User: The target is an HTH cro/C1-type domain-containing protein from Clostridia.

Target sequence: MVDFGEKLKLLRKRSGLSQEQLAQRLGVTKGMVSSYETSMRMPSYPVLLKIAQLFHVSTDVLLGMESDERIDISGLTEKQKALVCDIITQFRESNG

Starting nanobody, numbered sequentially: QVQLVESGGGVVQTGDSLMLSCTVSGHPLSTLNMGWFRQTPRKQREFVAAISKNGRGTIYGNSVKGRFTVSRDNAKNMVYLRMNSLKPEDTAVYFCAVPDVSLEGDIIVIRPFYWGQGTQVTVSS

Computed backbone of the complex, before any changes:
């Protein structure tokens, strides 16, 4: 898992923004952006929300707090559930 | 030390097709289950598709079933997502990922371990 500072740096670079440009967008100093990207400091709650909005990601993605994807198959027939089981087995084969 | 790099995103029109690629390095692709997730500004990360390491098992999210196809080429260390009949609702950043997939009672549980930086797909009406 990539830490917050490294994730912010990658998002900034992918968007083609300098640290100064990001600072202007967030309403902070370039030095503050540098401190976020080196993990010296976490952004305040309002700045974190601006980062999430700017890069079109959720705060959970930024903070590495993503939940598992859960798919309910209780509505399937027993035959269909057996087919799902066979598929899941393909993903759970011994890795050696 | 797995590294995942997505490519192939862009701006397309409703009804178009697009193919995303994921270059996998730092680990043999043949030993990894692989998947695709997407993120929009308003929602948590959404599962798109997964493919087992031998290519025989595939799982699709309900919103993309019948329209998207996941595939892999282990010799080239590439995973693909073919997206047909694109809709504005498919607009998102798409991430290649290494998932853990299990079945707990009647619930399929998919947990990504690793992911790339993502590639933006924008579908105009």
């Amino acid at each position: 898992m990539v830490d917050f500072g490294e994730k912010l740096k990658l998002l900034r670079k992918r968007s083609g923004l300098s640290q100064e440009q990001l600072a202007q967008r967030l309403g902070v100093t370039k030095g503050m952006v540098s401190s976020y990207e080196t993990s010296m400091r976490m952004p305040s709650y309002p700045v974190l929300l601006k980062i999430a909005q700017l890069f079109h990601v959720s705060t959970d993605v930024l903070l590495g707090m993503e939940s598992d994807e859960r798919i309910d198959i209780s509505g399937l027939t027993e035959k269909q559930k057996a087919l799902v089981c066979d598929i899941i087995t393909q993903f759970r084969e011994s890795n050696g | 030390q797995v590294q995942l790099v997505e490519s192939g995103g862009g701006v397309v029109q409703t009804g178009d097709s697009l193919m995303l690629s994921c270059t996998v390095s730092g680990h043999p692709l043949s030993t990894l289950n692989m998947g695709w997730f997407r993120q929009t500004p308003r929602k948590q990360r959404e599962f798109v598709a997964a493919i087992s390491k031998n290519g025989r098992g595939t799982i699709y999210g309900n919103s993309v079933k019948g329209r998207f196809t996941v595939s892999r080429d282990n010799a080239k260390n590439m995973v693909y997502l073919r997206m047909n009949s694109l809709k504005p609702e498919d607009t998102a950043v798409y991430f290649c990922a290494v998932p853990d997939v299990s079945l707990e009672g009647d619930i399929i549980v998919i947990r990504p371990f690793y992911w790339g930086q993502g590639t933006q797909v924008t579908v105009s009406s």

Reply: All structures and binding outcomes here are computational predictions, and none has been measured.

User: The first design is N33W+S52L+G57Q+D106H. Binder N33, S52 and, faintly, G57 meet target F91, while binder D106 forms a salt bridge with target K81. Would predicted binding be weaker or stronger?

Reply: Weaker, by prediction. No reliable pose emerges. Larger side chains may crowd F91, but no single replacement can be blamed.

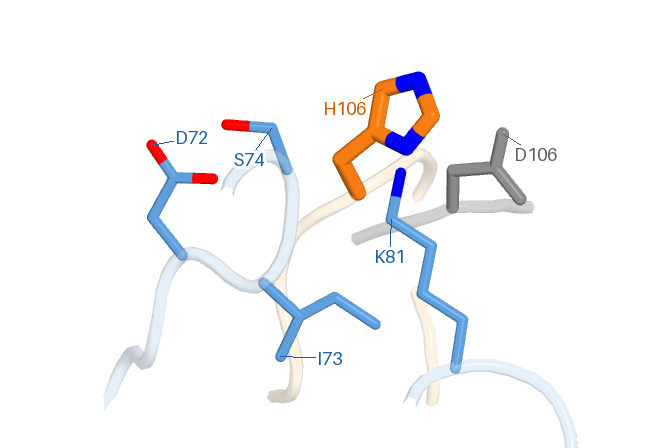
D106H near target I73, S74 and K81, with the old side chain gray, the new one orange and target residues blue. Throughout, dashed lines are the polar contacts of just the one model drawn; a bond that most other predictions lack is treated as absent in the text.

User: In CDR3, R111 pairs with target D68 and P112 has no stable partner. True or false: R111S+P112L would boost predicted affinity.

Reply: True, predicted affinity rises, making this the working design. The pose shifts: S111 hydrogen-bonds to the target's E66 backbone, and D68 engages binder R45 and the backbones of I110 and L112. Removing proline frees a backbone NH, which may help.

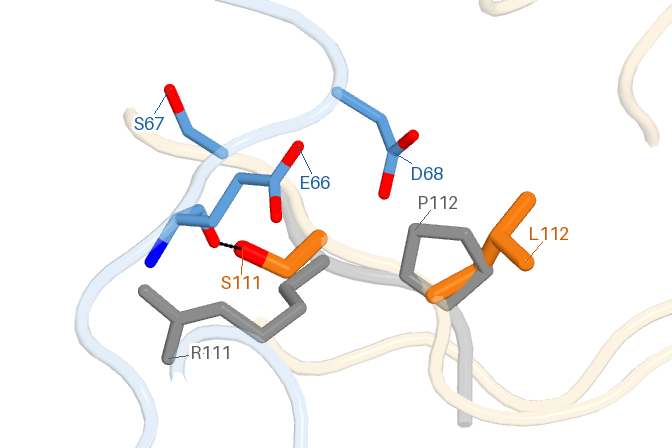
R111S+P112L near target E66, S67 and D68, with the old binder overlaid on the new pose.

User: D106 pairs with target K81 and the I73 backbone, and Y114 rests against target R14. How does D106N+Y114M alter recognition?

Reply: Modelled recognition improves, and both are carried forward. N106 keeps the backbone bond without the salt bridge. M114 reaches target L10 and L11 as well as R14, and binder Q1, V2 and G26 settle against target K13 and R14. Flexible methionine plausibly suits this partly hydrophobic helix face.

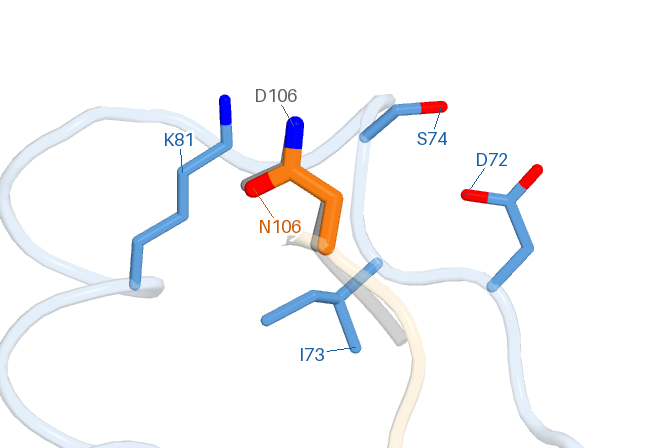
D106N beside target I73, S74 and K81.

User: Is K53A+N54Y+D100W+V101E likely to be harmful? K53 and N54 hydrogen-bond to target E93 and Q90, D100 pairs with target K7, and V101 touches target F91.

Reply: Yes, it is predicted to be very harmful, and the placement is uncertain. A charge against hydrophobic F91 is one possible cause.

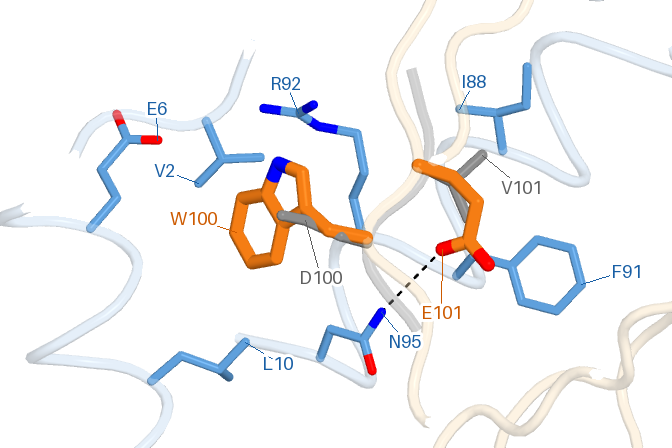
D100W+V101E near target E6, L10, F91 and R92.

User: Rate I59L+D100G+N106L+F113Y: helps, hurts or neutral? In the same order, the old residues contact target F91, K7, I73 and the K7/L10/L11 patch.

Reply: It hurts badly in the prediction. With no dependable pose, the contacts cannot explain why.

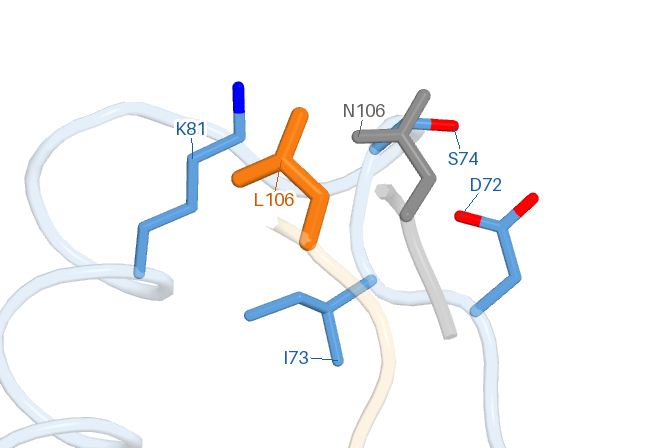
N106L beside target I73, S74 and K81.

User: N33 hydrogen-bonds to the target's F91 backbone, and M114 covers target L10, L11 and R14. Is N33D+M114Y predicted to bind more weakly or more strongly than the working design?

Reply: Much more weakly, the prediction says. D33 still touches F91 but lacks the amide that donated the bond. Y114 only grazes target F55 and H56, and binder Q1 and V2 lose their hydrogen bonds. Both sites may contribute.

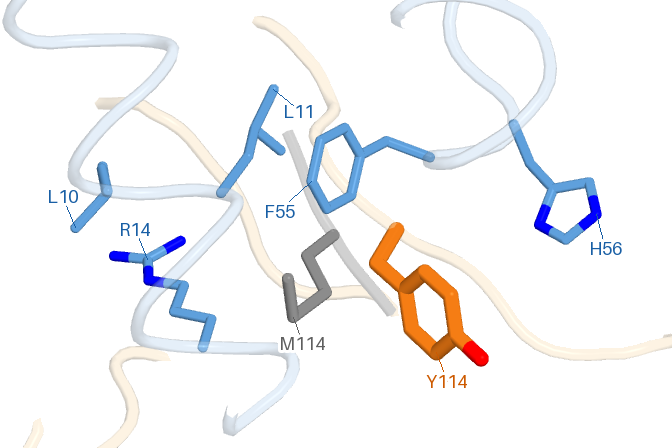
M114Y with target L10, L11, R14, F55 and H56.

User: True or false: D100W+M114Y would boost computed affinity. D100 bonds to target V2 and K7, and M114 sits on the target's L10/L11/R14 patch.

Reply: False; expected affinity falls. W100 lies along target E6, K7 and L10, but Y114 hardly reaches R14, and the binder's N-terminal hydrogen bonds vanish again. That suggests tyrosine fits here less well than methionine.

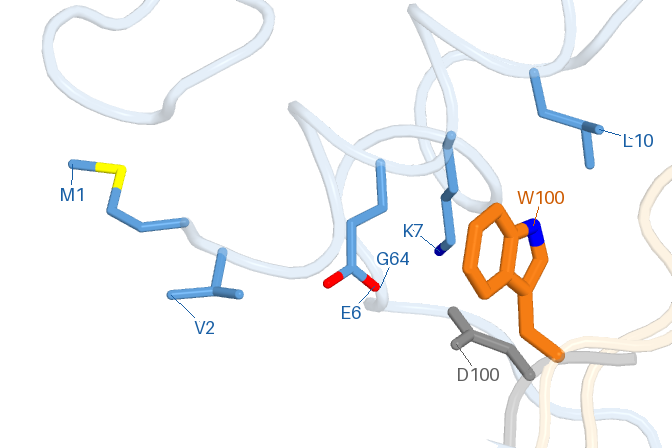
D100W near target V2, E6, K7 and L10.

User: I110 pairs with the backbone of target D68 and E69, and S111 bonds to target E66. How does I110L+S111K alter recognition?

Reply: Predicted recognition worsens sharply, leaving no trustworthy pose. Isoleucine favors extended strands and serine needs little room, so the pairing may be disturbed.

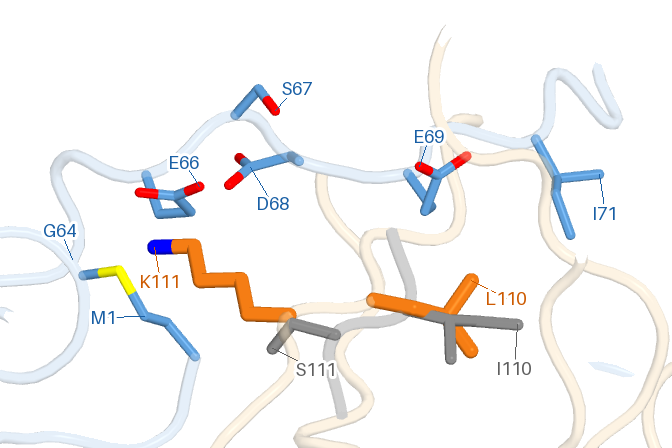
I110L+S111K near target E66, D68 and E69.

User: Is N33G+S52V likely to be harmful? N33 bonds to target F91, and S52 touches target Q90 and F91.

Reply: Yes, severely so in the model. V52 adds target I87, but G33 bonds to target S94 and N95 instead of F91, and binder Q1 and V2 lose their hydrogen bonds. The N33 side chain may help position the binder.

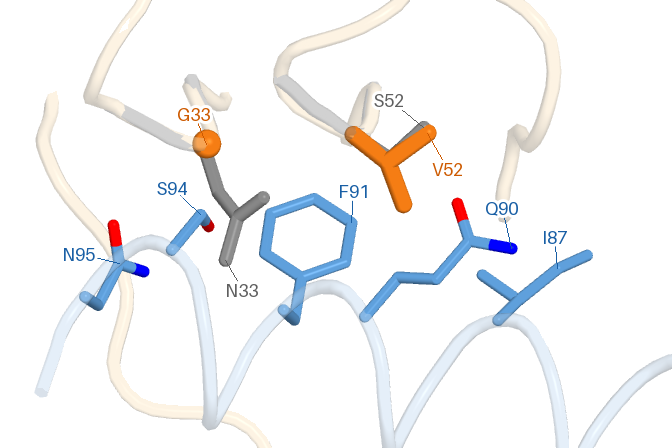
N33G+S52V near target I87, F91, S94 and N95, with the old binder overlaid on the new pose.

User: Rate H27E+S52M. In CDR1, H27 touches target L10 and hydrogen-bonds to K13; in CDR2, S52 meets target Q90 and F91.

Reply: It hurts predicted binding. E27 gains a salt bridge with K13 and M52 reaches target I87, yet binder G26 and N54 lose their bonds to K13 and Q90. The gains may come at these neighbors' expense.

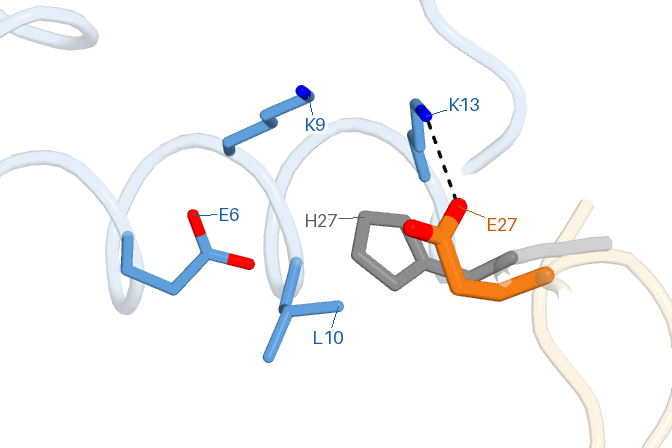
H27E beside target L10 and K13.

User: G26 bonds to target K13, while A50, I59 and, marginally, I51 meet target F91. Is modelled binding weaker or stronger with G26L+A50Q+I51R+I59V?

Reply: Far weaker is the prediction, with no convincing pose. Bulky polar groups may suit the surroundings of F91 poorly, though nothing isolates them.

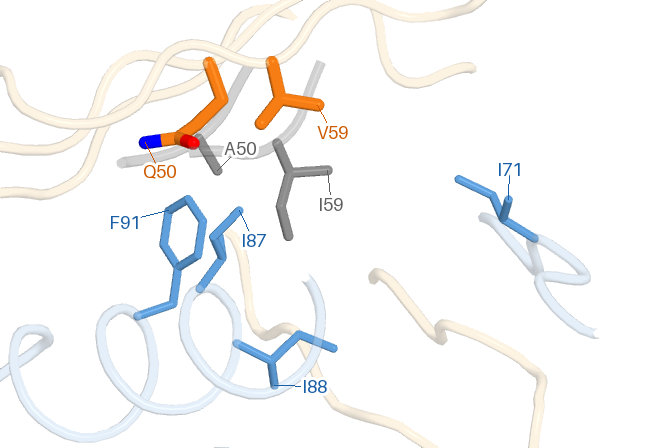
A50Q+I59V near target I87, I88 and F91.

User: I51 skims target F91, and F113 lies against target K7, L10 and L11. True or false: I51V+F113Y would boost predicted affinity.

Reply: False; computed affinity drops. Both keep their partners, so the local contacts explain little, but binder Q1 and V2 lose their hydrogen bonds. The added hydroxyl may be awkward beside the leucines.

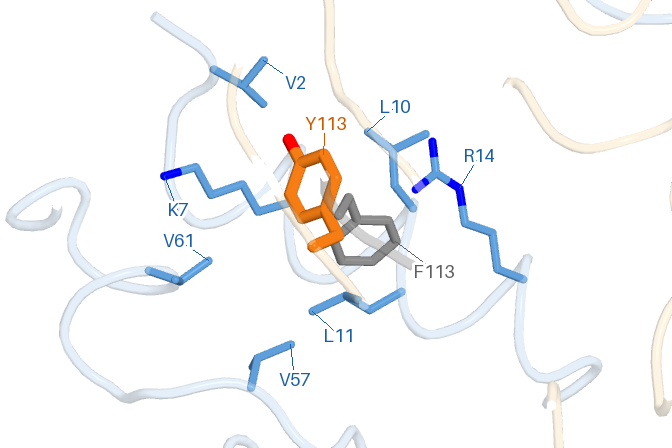
F113Y near target K7, L10, L11 and V61.

User: How does S102E+F113I alter recognition? S102 brushes target I88 and R92, and F113 covers target K7, L10 and L11.

Reply: Recognition worsens in the model, and the pose shifts. E102 meets R92, but I113 finds no lasting partner, perhaps lacking the ring's reach.

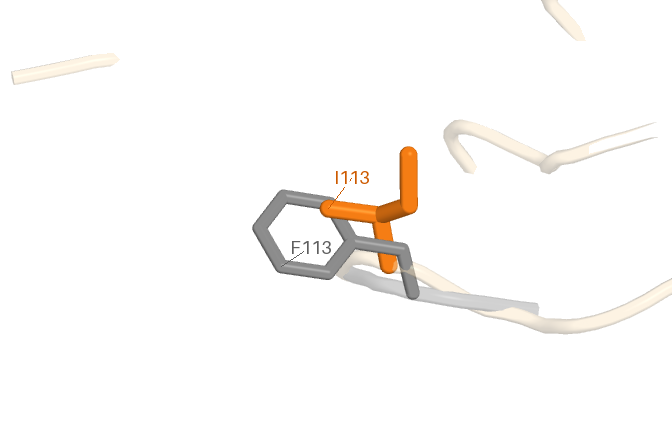
F113I, with the old binder overlaid on the new pose and no target residue close enough to draw.

User: Is S111Y+F113G likely to be harmful? S111 bonds to the target's E66 backbone, and F113 occupies the target's K7/L10/L11 patch.

Reply: Yes, a large loss is expected, and the pose is unresolved. Glycine would leave the patch uncovered, and tyrosine may crowd E66.

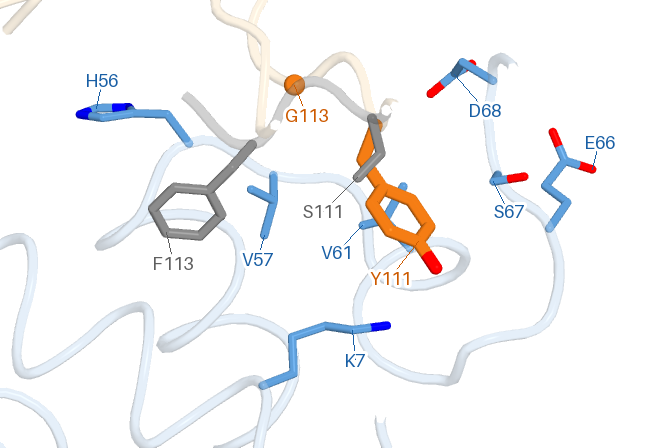
S111Y+F113G near target K7, V61, E66 and D68.

User: Rate N106D+I107T. N106 lies along target I73 and S74, and I107 touches target R70 and D72.

Reply: Neutral in the prediction, so the working design stays. D106 regains the salt bridge with target K81, while T107 loses D72. The effects may cancel, or both may be small.

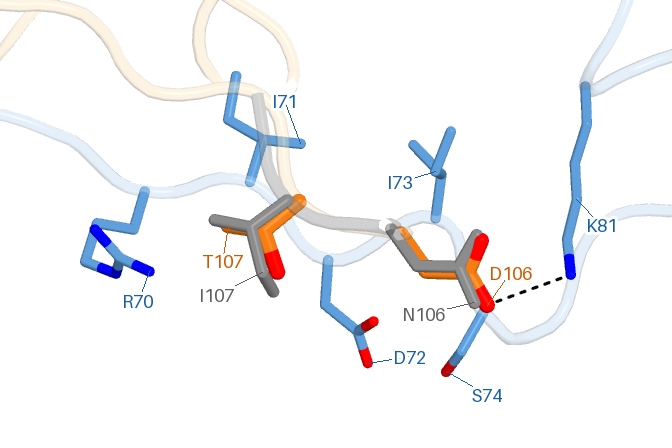
N106D+I107T near target R70, D72, I73 and K81.

User: N54 bonds to target Q90 and D100 to target K7, while P99 and E104 graze target V2 and R70. Is expected binding weaker or stronger with N54Y+P99V+D100W+E104R?

Reply: Stronger, by prediction, and this becomes the working design. Y54 meets target N95, W100 rests on target D3 and K7 and hydrogen-bonds to D3, and binder R56 now bonds to target Q90 and E93. These gains may outweigh placing R104 near the like-charged R70; V99 has no stable partner. Y54 and W100 also appear in designs predicted to be weaker, so their value may depend on context.

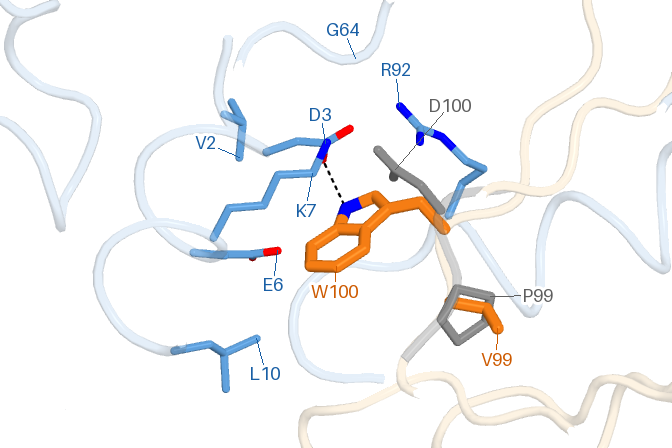
P99V+D100W near target V2, D3 and K7.

User: T58 lightly contacts target I87 and F91, and M114 lies on target L10, L11 and R14. True or false: T58A+M114Y would boost modelled affinity.

Reply: False; predicted affinity falls steeply. A58 changes little locally, whereas Y114 leaves the patch and only brushes target H56. Binder Q1 and V2 lose their hydrogen bonds, again pointing to the loss of methionine.

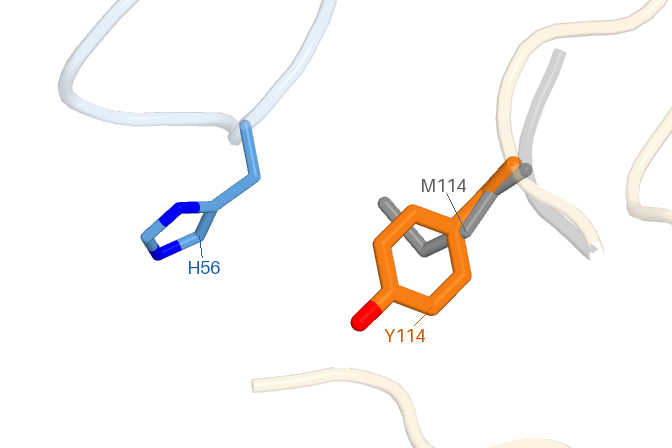
M114Y near target H56, with the old binder overlaid on the new pose.

User: How does N33D+S102R alter recognition? N33 bonds to the target's F91 backbone, and S102 skims target I88 and R92.

Reply: Modelled recognition worsens. R102 forms salt bridges with target D3 and D68 but approaches the positive K7. D33 loses the F91 bond, and binder K53 loses its bond to target E93, which may outweigh the new charge pairs.

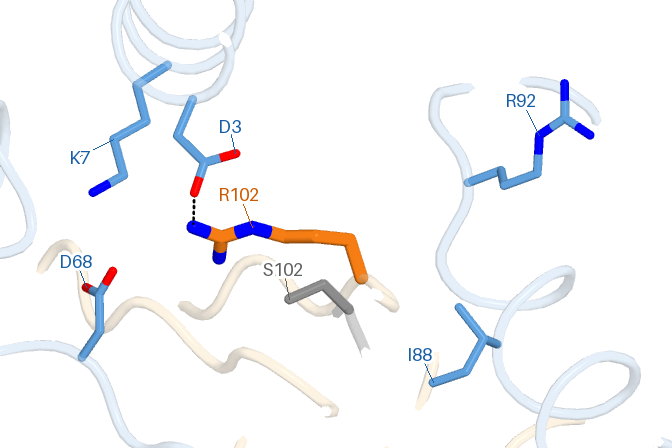
S102R near target D3, K7 and D68.

User: Which design is best overall?

Reply: The one combining R111S+P112L, D106N+Y114M and N54Y+P99V+D100W+E104R. It is predicted to bind far better than the start, with moderate confidence in its interface.

Its sequence: QVQLVESGGGVVQTGDSLMLSCTVSGHPLSTLNMGWFRQTPRKQREFVAAISKYGRGTIYGNSVKGRFTVSRDNAKNMVYLRMNSLKPEDTAVYFCAVVWVSLRGNIIVISLFMWGQGTQVTVSS

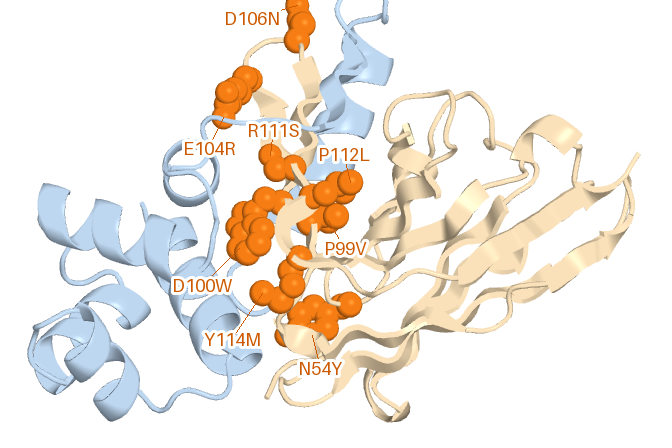
The whole final complex, target pale blue and binder pale orange, with changed side chains as orange spheres.

User: What does this target want from a binder?

Reply: The predictions favor CDR3 running along target E66 to I73, with backbone bonds from binder 106, 108, 110 and 112. Hydrophobic I108 contacts target I71, I73, V84 and I88, small polar S111 bonds to E66, and binder R45 pairs with D68.

On the target's L10/L11/R14 face, they favor an aromatic F113 and a flexible, hydrophobic M114, with binder Q1, V2 and G26 bonding nearby. Around target F91, they favor the N33 amide, small A50 and S52, and hydrophobic I59 and V101.

They disfavor tyrosine at 114, replacing N33 or F113, and enlarging residues 52 or 111, although all these replacements come with others. New salt bridges alone do not ensure better predicted binding, especially when existing hydrogen bonds are lost.